# A nanobody on the strands and loops of a flavin reductase

The target is a bacterial protein of the flavin reductase family, and the starting binder is a nanobody.

Target: YRDVLGNYPTGVVVITAIDTGGNPAGMAVGSFTSVSLDPPLVAFLPDKSSTSFPKIRTANGFCVNVLAADQEDVCRGFAMRGGDKFAGVEWKPTLSGAPRLEGVSAWIDCEFESITEAGDHYIVLGRVLELDAPGPDVP

Starting design: QVQLQESGGGLVQAGGSLRLSCAASGSTFEDFMMGWYRQAPGKQRELVAVIYYDVTRYADSVKGRFTISRDNAKNTVYLQMDSLRPEDTAVYYCNAIFFAGGFGRYWGQGTQVTVSS

All structures and changes in binding here come from computation, not measurement. Numbering runs sequentially along each chain, without an antibody scheme.

The nanobody's CDR2 loop lies across the target's Val42, Ile108, Val128 and Leu131 and reaches the acidic Glu130 and Asp132. CDR1 meets the target's Ser34, CDR3 covers its Phe32 and Val66, and the framework rests against its Ala133 and Pro136. Each step swaps binder residues in the template, the best design so far.

## CDR2 and CDR3 against the strands

Q: Step 1 swaps Val50 to Ala and Phe99 to Tyr. Val50 touches the target's Leu131, and Phe99 its Phe32, Val66 and Ile108. Before this goes on the order sheet, is it predicted to hurt binding?

A: Yes, badly, and no reliable pose emerges. Alanine may leave a gap, or tyrosine may bury a hydroxyl among nonpolar groups.

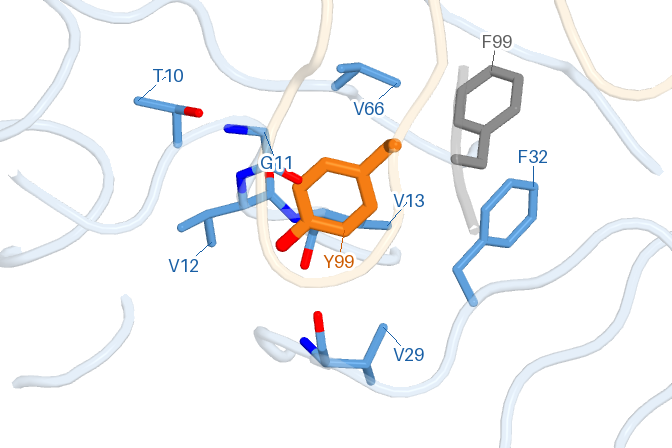
Phe99 to Tyr, overlaid on the template's pose near target Phe32 and Val66, with the old side chain gray, the new orange and the target blue. Throughout, dashed lines are the polar contacts of just the one model drawn; the text counts only contacts that most of the models share.

Q: Step 2 swaps Val50 to Tyr and Arg57 to Asp. Both touch the target's Leu131, and Arg57 forms salt bridges with its Glu130 and Asp132. Does predicted binding weaken or strengthen?

A: It weakens sharply, with no dependable placement. Aspartate would face like charges, and tyrosine may be too bulky.

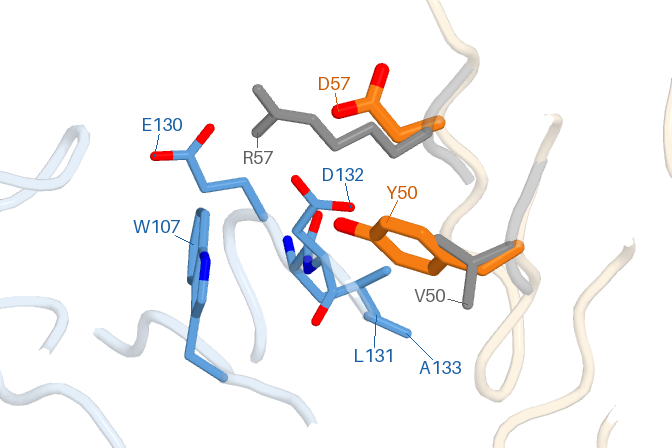
Val50 to Tyr and Arg57 to Asp, overlaid on the template's pose near target Glu130, Leu131 and Asp132.

Q: Step 3 swaps Phe99 to Trp and Ala100 to Ser. Phe99 sits against the target's Phe32, Val66 and Ile108, while Ala100 has no lasting partner. Would this make the binder better?

A: Probably, yes, and it becomes the template. Trp99 keeps those contacts, adds the target's Thr33 and hydrogen-bonds to its Ser34. Ser100 hydrogen-bonds to that same Thr33. Either swap could account for the gain.

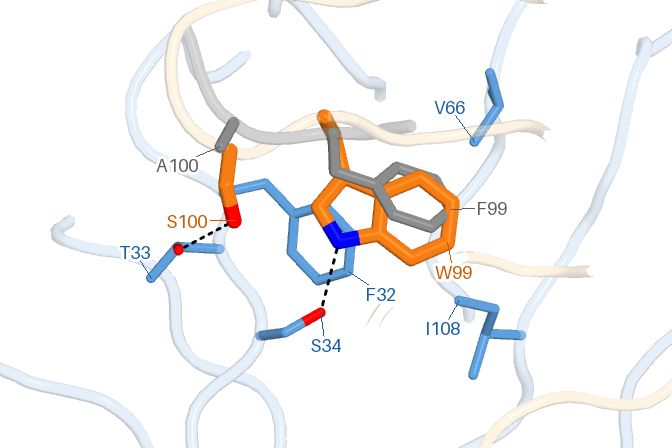
Phe99 to Trp and Ala100 to Ser beside target Phe32, Thr33 and Ser34.

Q: Step 4 swaps Trp99 to Leu and Phe103 to Asp. Trp99 spans the target's Phe32 to Ser34, Val66 and Ile108; Phe103 now touches its Thr10 and Val66. How would this variant fare against the template?

A: Likely far worse, and its position is uncertain. Leucine offers less surface, and aspartate brings charge to a largely nonpolar spot.

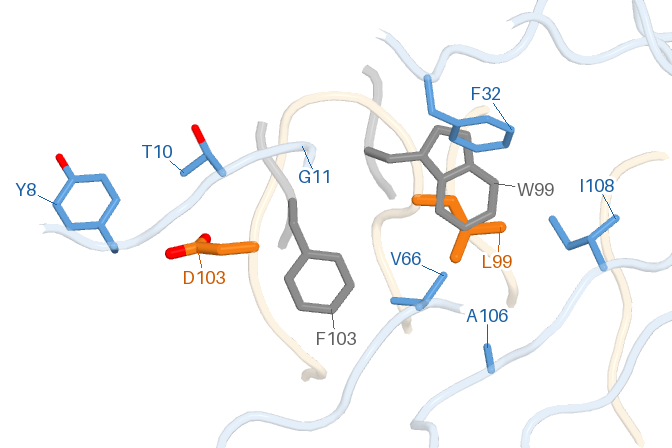
Trp99 to Leu and Phe103 to Asp near target Thr10, Phe32 and Val66.

Q: Step 5 swaps Tyr52 to Glu and Phe103 to Tyr. Tyr52 hydrogen-bonds to the target's Ser34 and covers its Val42, Ile108, Val128 and Leu131; Phe103 meets its Thr10 and Val66. What is the predicted effect on complex formation?

A: It is strongly disfavoured, with no settled pose. Burying glutamate on a hydrophobic patch seems costly, though Tyr103 may contribute.

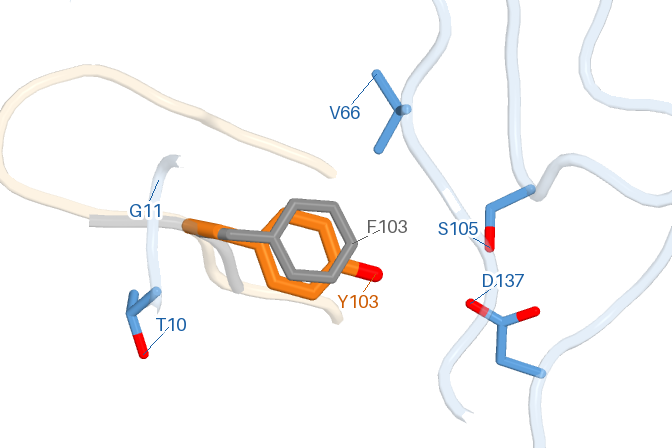
Phe103 to Tyr, overlaid on the template's pose near target Thr10 and Val66.

## Around Ser34 and the rim of the site

Q: Step 6 swaps Asp31 to Phe. Asp31 touches the target's Ser34 and makes a backbone hydrogen bond to it. Is this expected to hurt binding?

A: Yes, severely, and the binder cannot be placed with confidence. The ring may not fit this template, but the contacts do not show why.

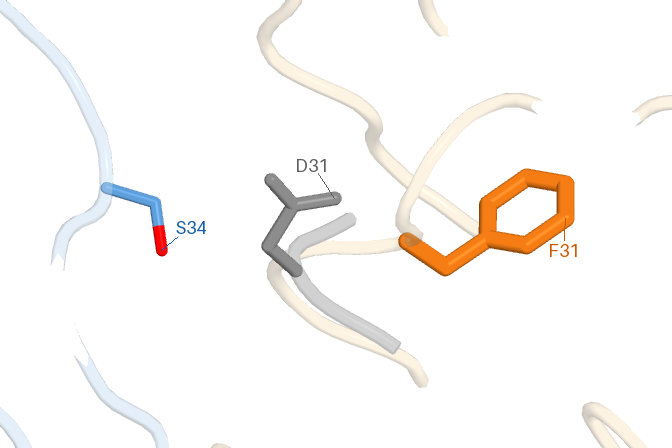
Asp31 to Phe beside target Ser34.

Q: Step 7 swaps Val55 to Gly and Phe103 to Lys. Val55 rests on the target's Val128, Glu130 and Leu131, and Phe103 on its Thr10 and Val66. Does modelled binding weaken or strengthen?

A: It weakens greatly, leaving no trustworthy pose. Glycine removes packing and may loosen CDR2, while lysine's charge may suit Phe103's surroundings poorly.

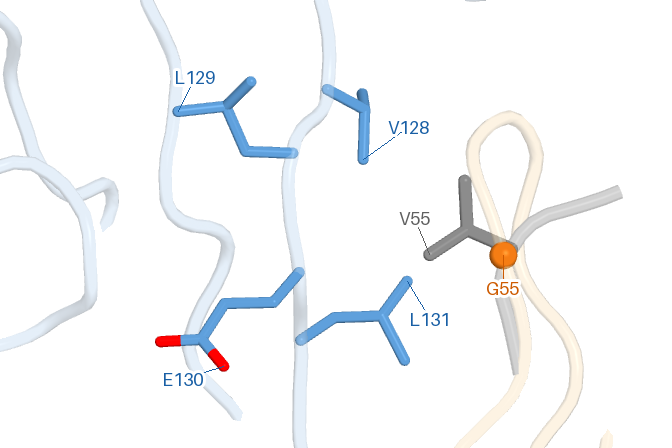
Val55 to Gly, overlaid on the template's pose near target Val128, Glu130 and Leu131.

Q: Step 8 swaps Gly102 to Glu and Arg105 to Tyr. Gly102 grazes the target's Thr10, and Arg105 forms a salt bridge with its Asp137. Would this improve the binder?

A: Probably not; it looks far worse, with no clear docking arrangement. Tyrosine cannot form that bridge, and glutamate may restrict the loop.

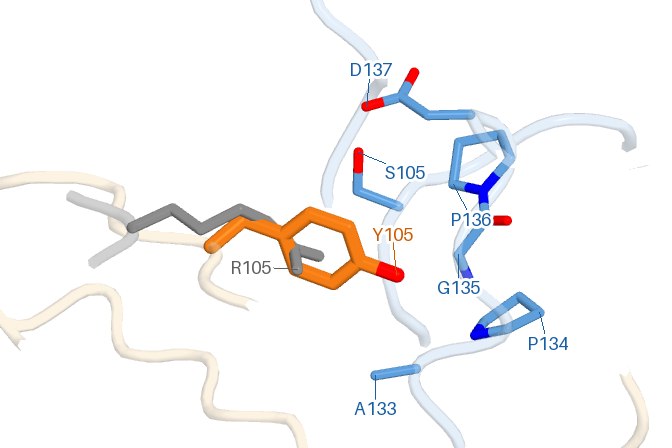
Arg105 to Tyr near target Ser105, Pro136 and Asp137.

Q: Step 9 swaps Tyr52 to Phe and Gly102 to Asp. Tyr52 bonds to the target's Ser34 and covers the patch around its Ile108; Gly102 just brushes its Thr10. How would this compare with the template?

A: Likely on par, so the template stays. Phe52 keeps the packing without the hydrogen bond, suggesting that the ring matters more than the hydroxyl. Asp102 finds no steady partner. Phe103 gains the target's Gly11, and Ser100 loses its hydrogen bond.

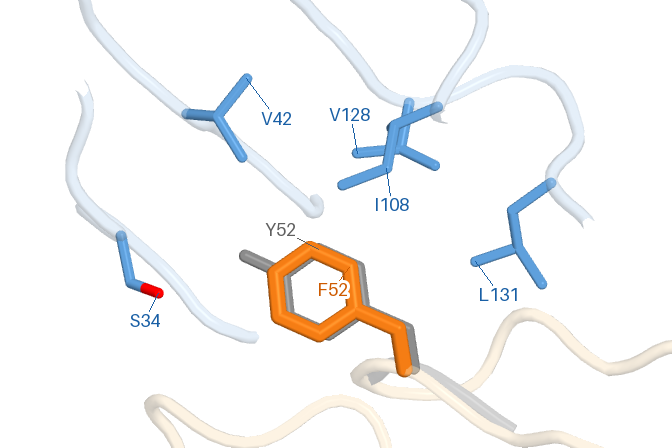
Tyr52 to Phe among target Ser34, Val42, Ile108, Val128 and Leu131.

## CDR3 and the neighbouring target loops

Q: Step 10 swaps Phe103 to Val, replacing the ring that touches the target's Thr10 and Val66. What is predicted for complex formation?

A: It is strongly favoured, and this becomes the template. Val103 sits against the target's Gly11, the binder's Arg45 gains the target's Val138, and Ser100 loses its bond to the target's Thr33. A compact nonpolar side chain may let CDR3 seat better, though the contacts alone hardly explain so large a gain.

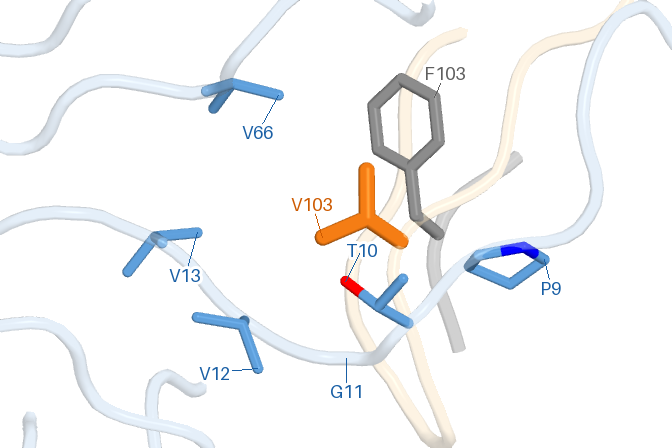
Phe103 to Val near target Thr10, Gly11 and Val66.

Q: Step 11 swaps Arg57 to Lys and Arg105 to His. Arg57 pairs with the target's Glu130 and Asp132 and bonds to its Leu131 backbone; Arg105 pairs with its Asp137. Is binding predicted to suffer?

A: No, it is essentially neutral, and the template stays. Lys57 keeps the Asp132 bridge. His105 and the binder's Asn95 touch the target's Pro136, while the binder's Trp107 gains the target's Asp137 backbone and Pro139. These contacts may offset the lost bridges.

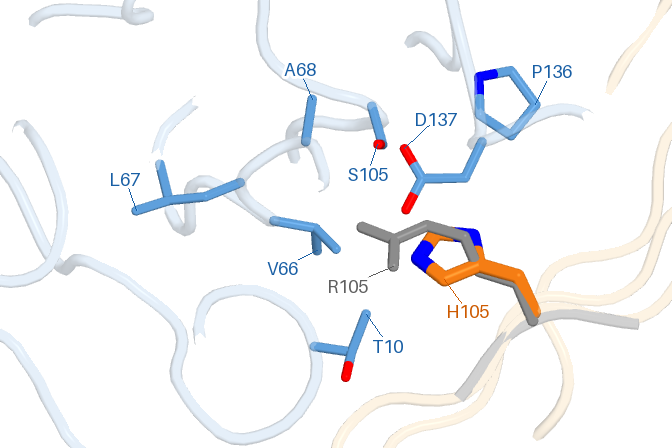
Arg105 to His near target Pro136 and Asp137.

Q: Step 12 swaps Tyr53 to Arg and Tyr106 to Phe. Tyr53 bonds to the backbone of the target's Val35 and Leu41 and touches its Ser36, Leu37 and Pro40; Tyr106 has no regular contact. Does predicted binding weaken or strengthen?

A: It weakens markedly. Arg53 touches the target's Ser34, Leu37 and Pro40 but trades the old bonds for one to its Ser36 backbone. Asp31, Arg45 and Val50 of the binder also lose contacts. Phe106 remains unengaged, so Arg53 is the likelier cause, though that is unproven.

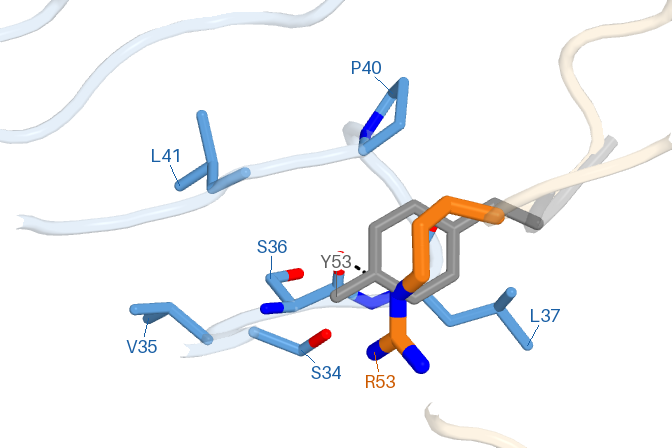
Tyr53 to Arg near target Val35, Ser36, Leu37, Pro40 and Leu41.

Q: Step 13 swaps Tyr52 to Ile and Arg105 to Lys. Tyr52 meets the target's Ser34 and the patch around its Ile108; Arg105 pairs with its Asp137. Would this make a better binder?

A: Probably not; it looks much worse and yields no convincing pose. Lysine keeps the charge, so suspicion leans toward isoleucine, which may cover the patch less well than a ring.

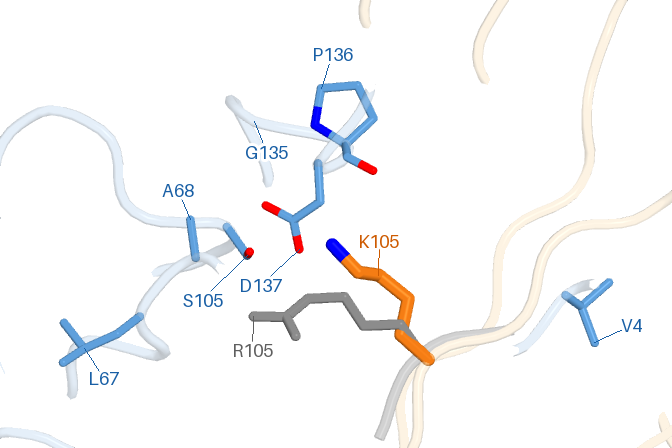
Arg105 to Lys, overlaid on the template's pose near target Pro136 and Asp137.

Q: Step 14 swaps Arg105 to Ile and Tyr106 to Trp. Arg105 bridges to the target's Asp137, while Tyr106 has no consistent partner. How would this fare against the template?

A: Likely far worse. Ile105 only skims the target's Gly6, Asn7, Tyr8 and Ser105, Trp106 touches its Asn7, and Arg57 loses its bond to the target's Leu131 backbone. Unlike histidine, isoleucine leaves the Pro136–Asp137 loop, which may matter more than charge.

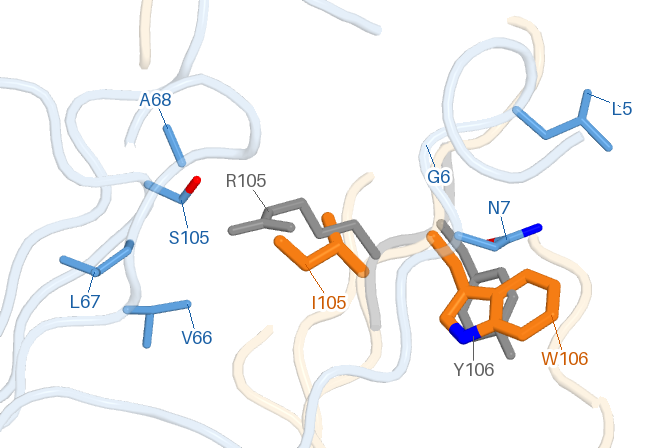
Arg105 to Ile and Tyr106 to Trp near target Gly6, Asn7 and Ser105.

## The acidic edge and the Phe32–Ser36 stretch

Q: Step 15 swaps Arg57 to Ile. Arg57 pairs with the target's Glu130 and Asp132 and bonds to its Leu131 backbone. What is predicted for complex formation?

A: It is heavily disfavoured, and the pose is unresolved. Together with the Lys and Asp variants, this single swap suggests that the acidic edge needs a positive partner.

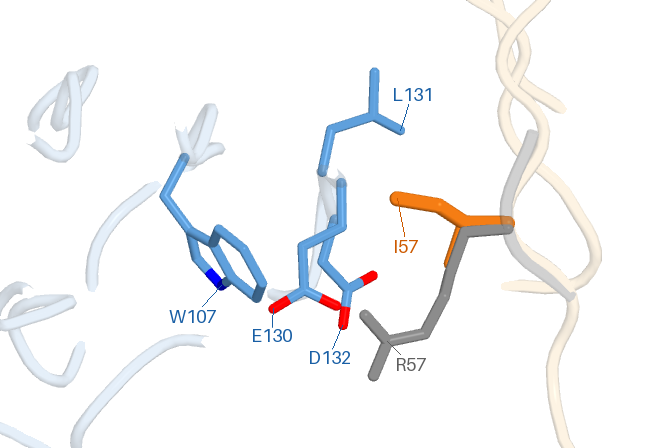
Arg57 to Ile, overlaid on the template's pose near target Glu130, Leu131 and Asp132.

Q: Step 16 swaps Asp31 to Phe and Trp99 to Phe. Asp31 touches the target's Ser34; Trp99 bonds to it and contacts the target's Phe32, Thr33, Val66 and Ile108. Is this predicted to hurt binding?

A: No, it is predicted to help, and it becomes the template. Phe31 lies along the target's Ser34, Val35 and Ser36. Phe99 keeps the packing and makes backbone hydrogen bonds to the target's Thr33 and Ser34, while Gly101 pairs with its Phe32 backbone. Met33 loses some packing and Arg105 its salt bridge. Phe31 fared poorly in step 6, so its effect apparently depends on context, perhaps the smaller residues now at 99 and 103.

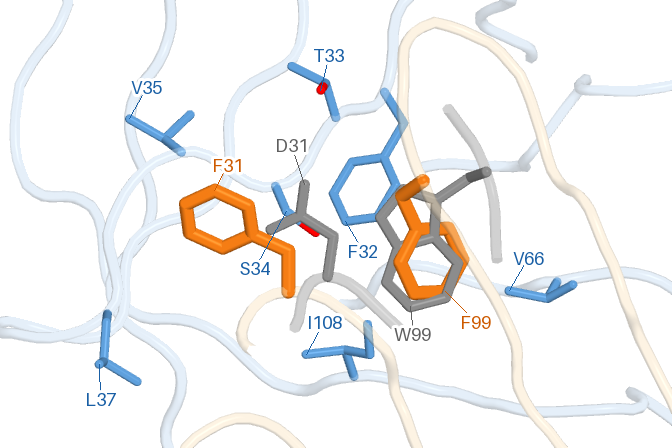
Asp31 to Phe and Trp99 to Phe near target Phe32, Thr33, Ser34 and Val35.

## What the target wants

The best design comes from step 16 and carries Phe31, Ser100 and Val103, with Phe99 restored. It is predicted to bind far better than the start, through a confidently modelled interface.

Final design: QVQLQESGGGLVQAGGSLRLSCAASGSTFEFFMMGWYRQAPGKQRELVAVIYYDVTRYADSVKGRFTISRDNAKNTVYLQMDSLRPEDTAVYYCNAIFFSGGVGRYWGQGTQVTVSS

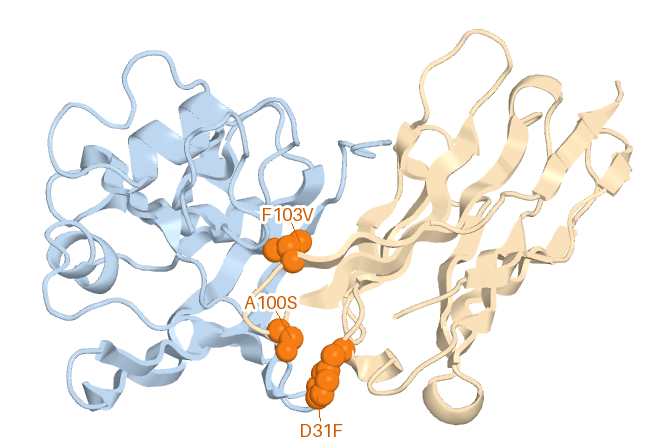
The final complex, with the target pale blue, the binder pale orange and side chains that differ from the start as orange spheres.

The predictions favor aromatic rings at binder positions 52 and 99, over the hydrophobic surface around the target's Ile108, and Tyr53 against the backbone of its Val35 and Leu41. They favor a positive residue at 57, facing the target's Asp132, and compact valine at 103, beside its Gly11. Binder position 105 appears to accept arginine or histidine against the target's Pro136–Asp137 loop, while phenylalanine at 31 suits only some backgrounds.

They argue against losing the positive charge at 57. More tentatively, since these swaps came in pairs, they discourage replacing Val50 or Val55, removing the rings at 52, 53 or 99, and putting a charge at 103.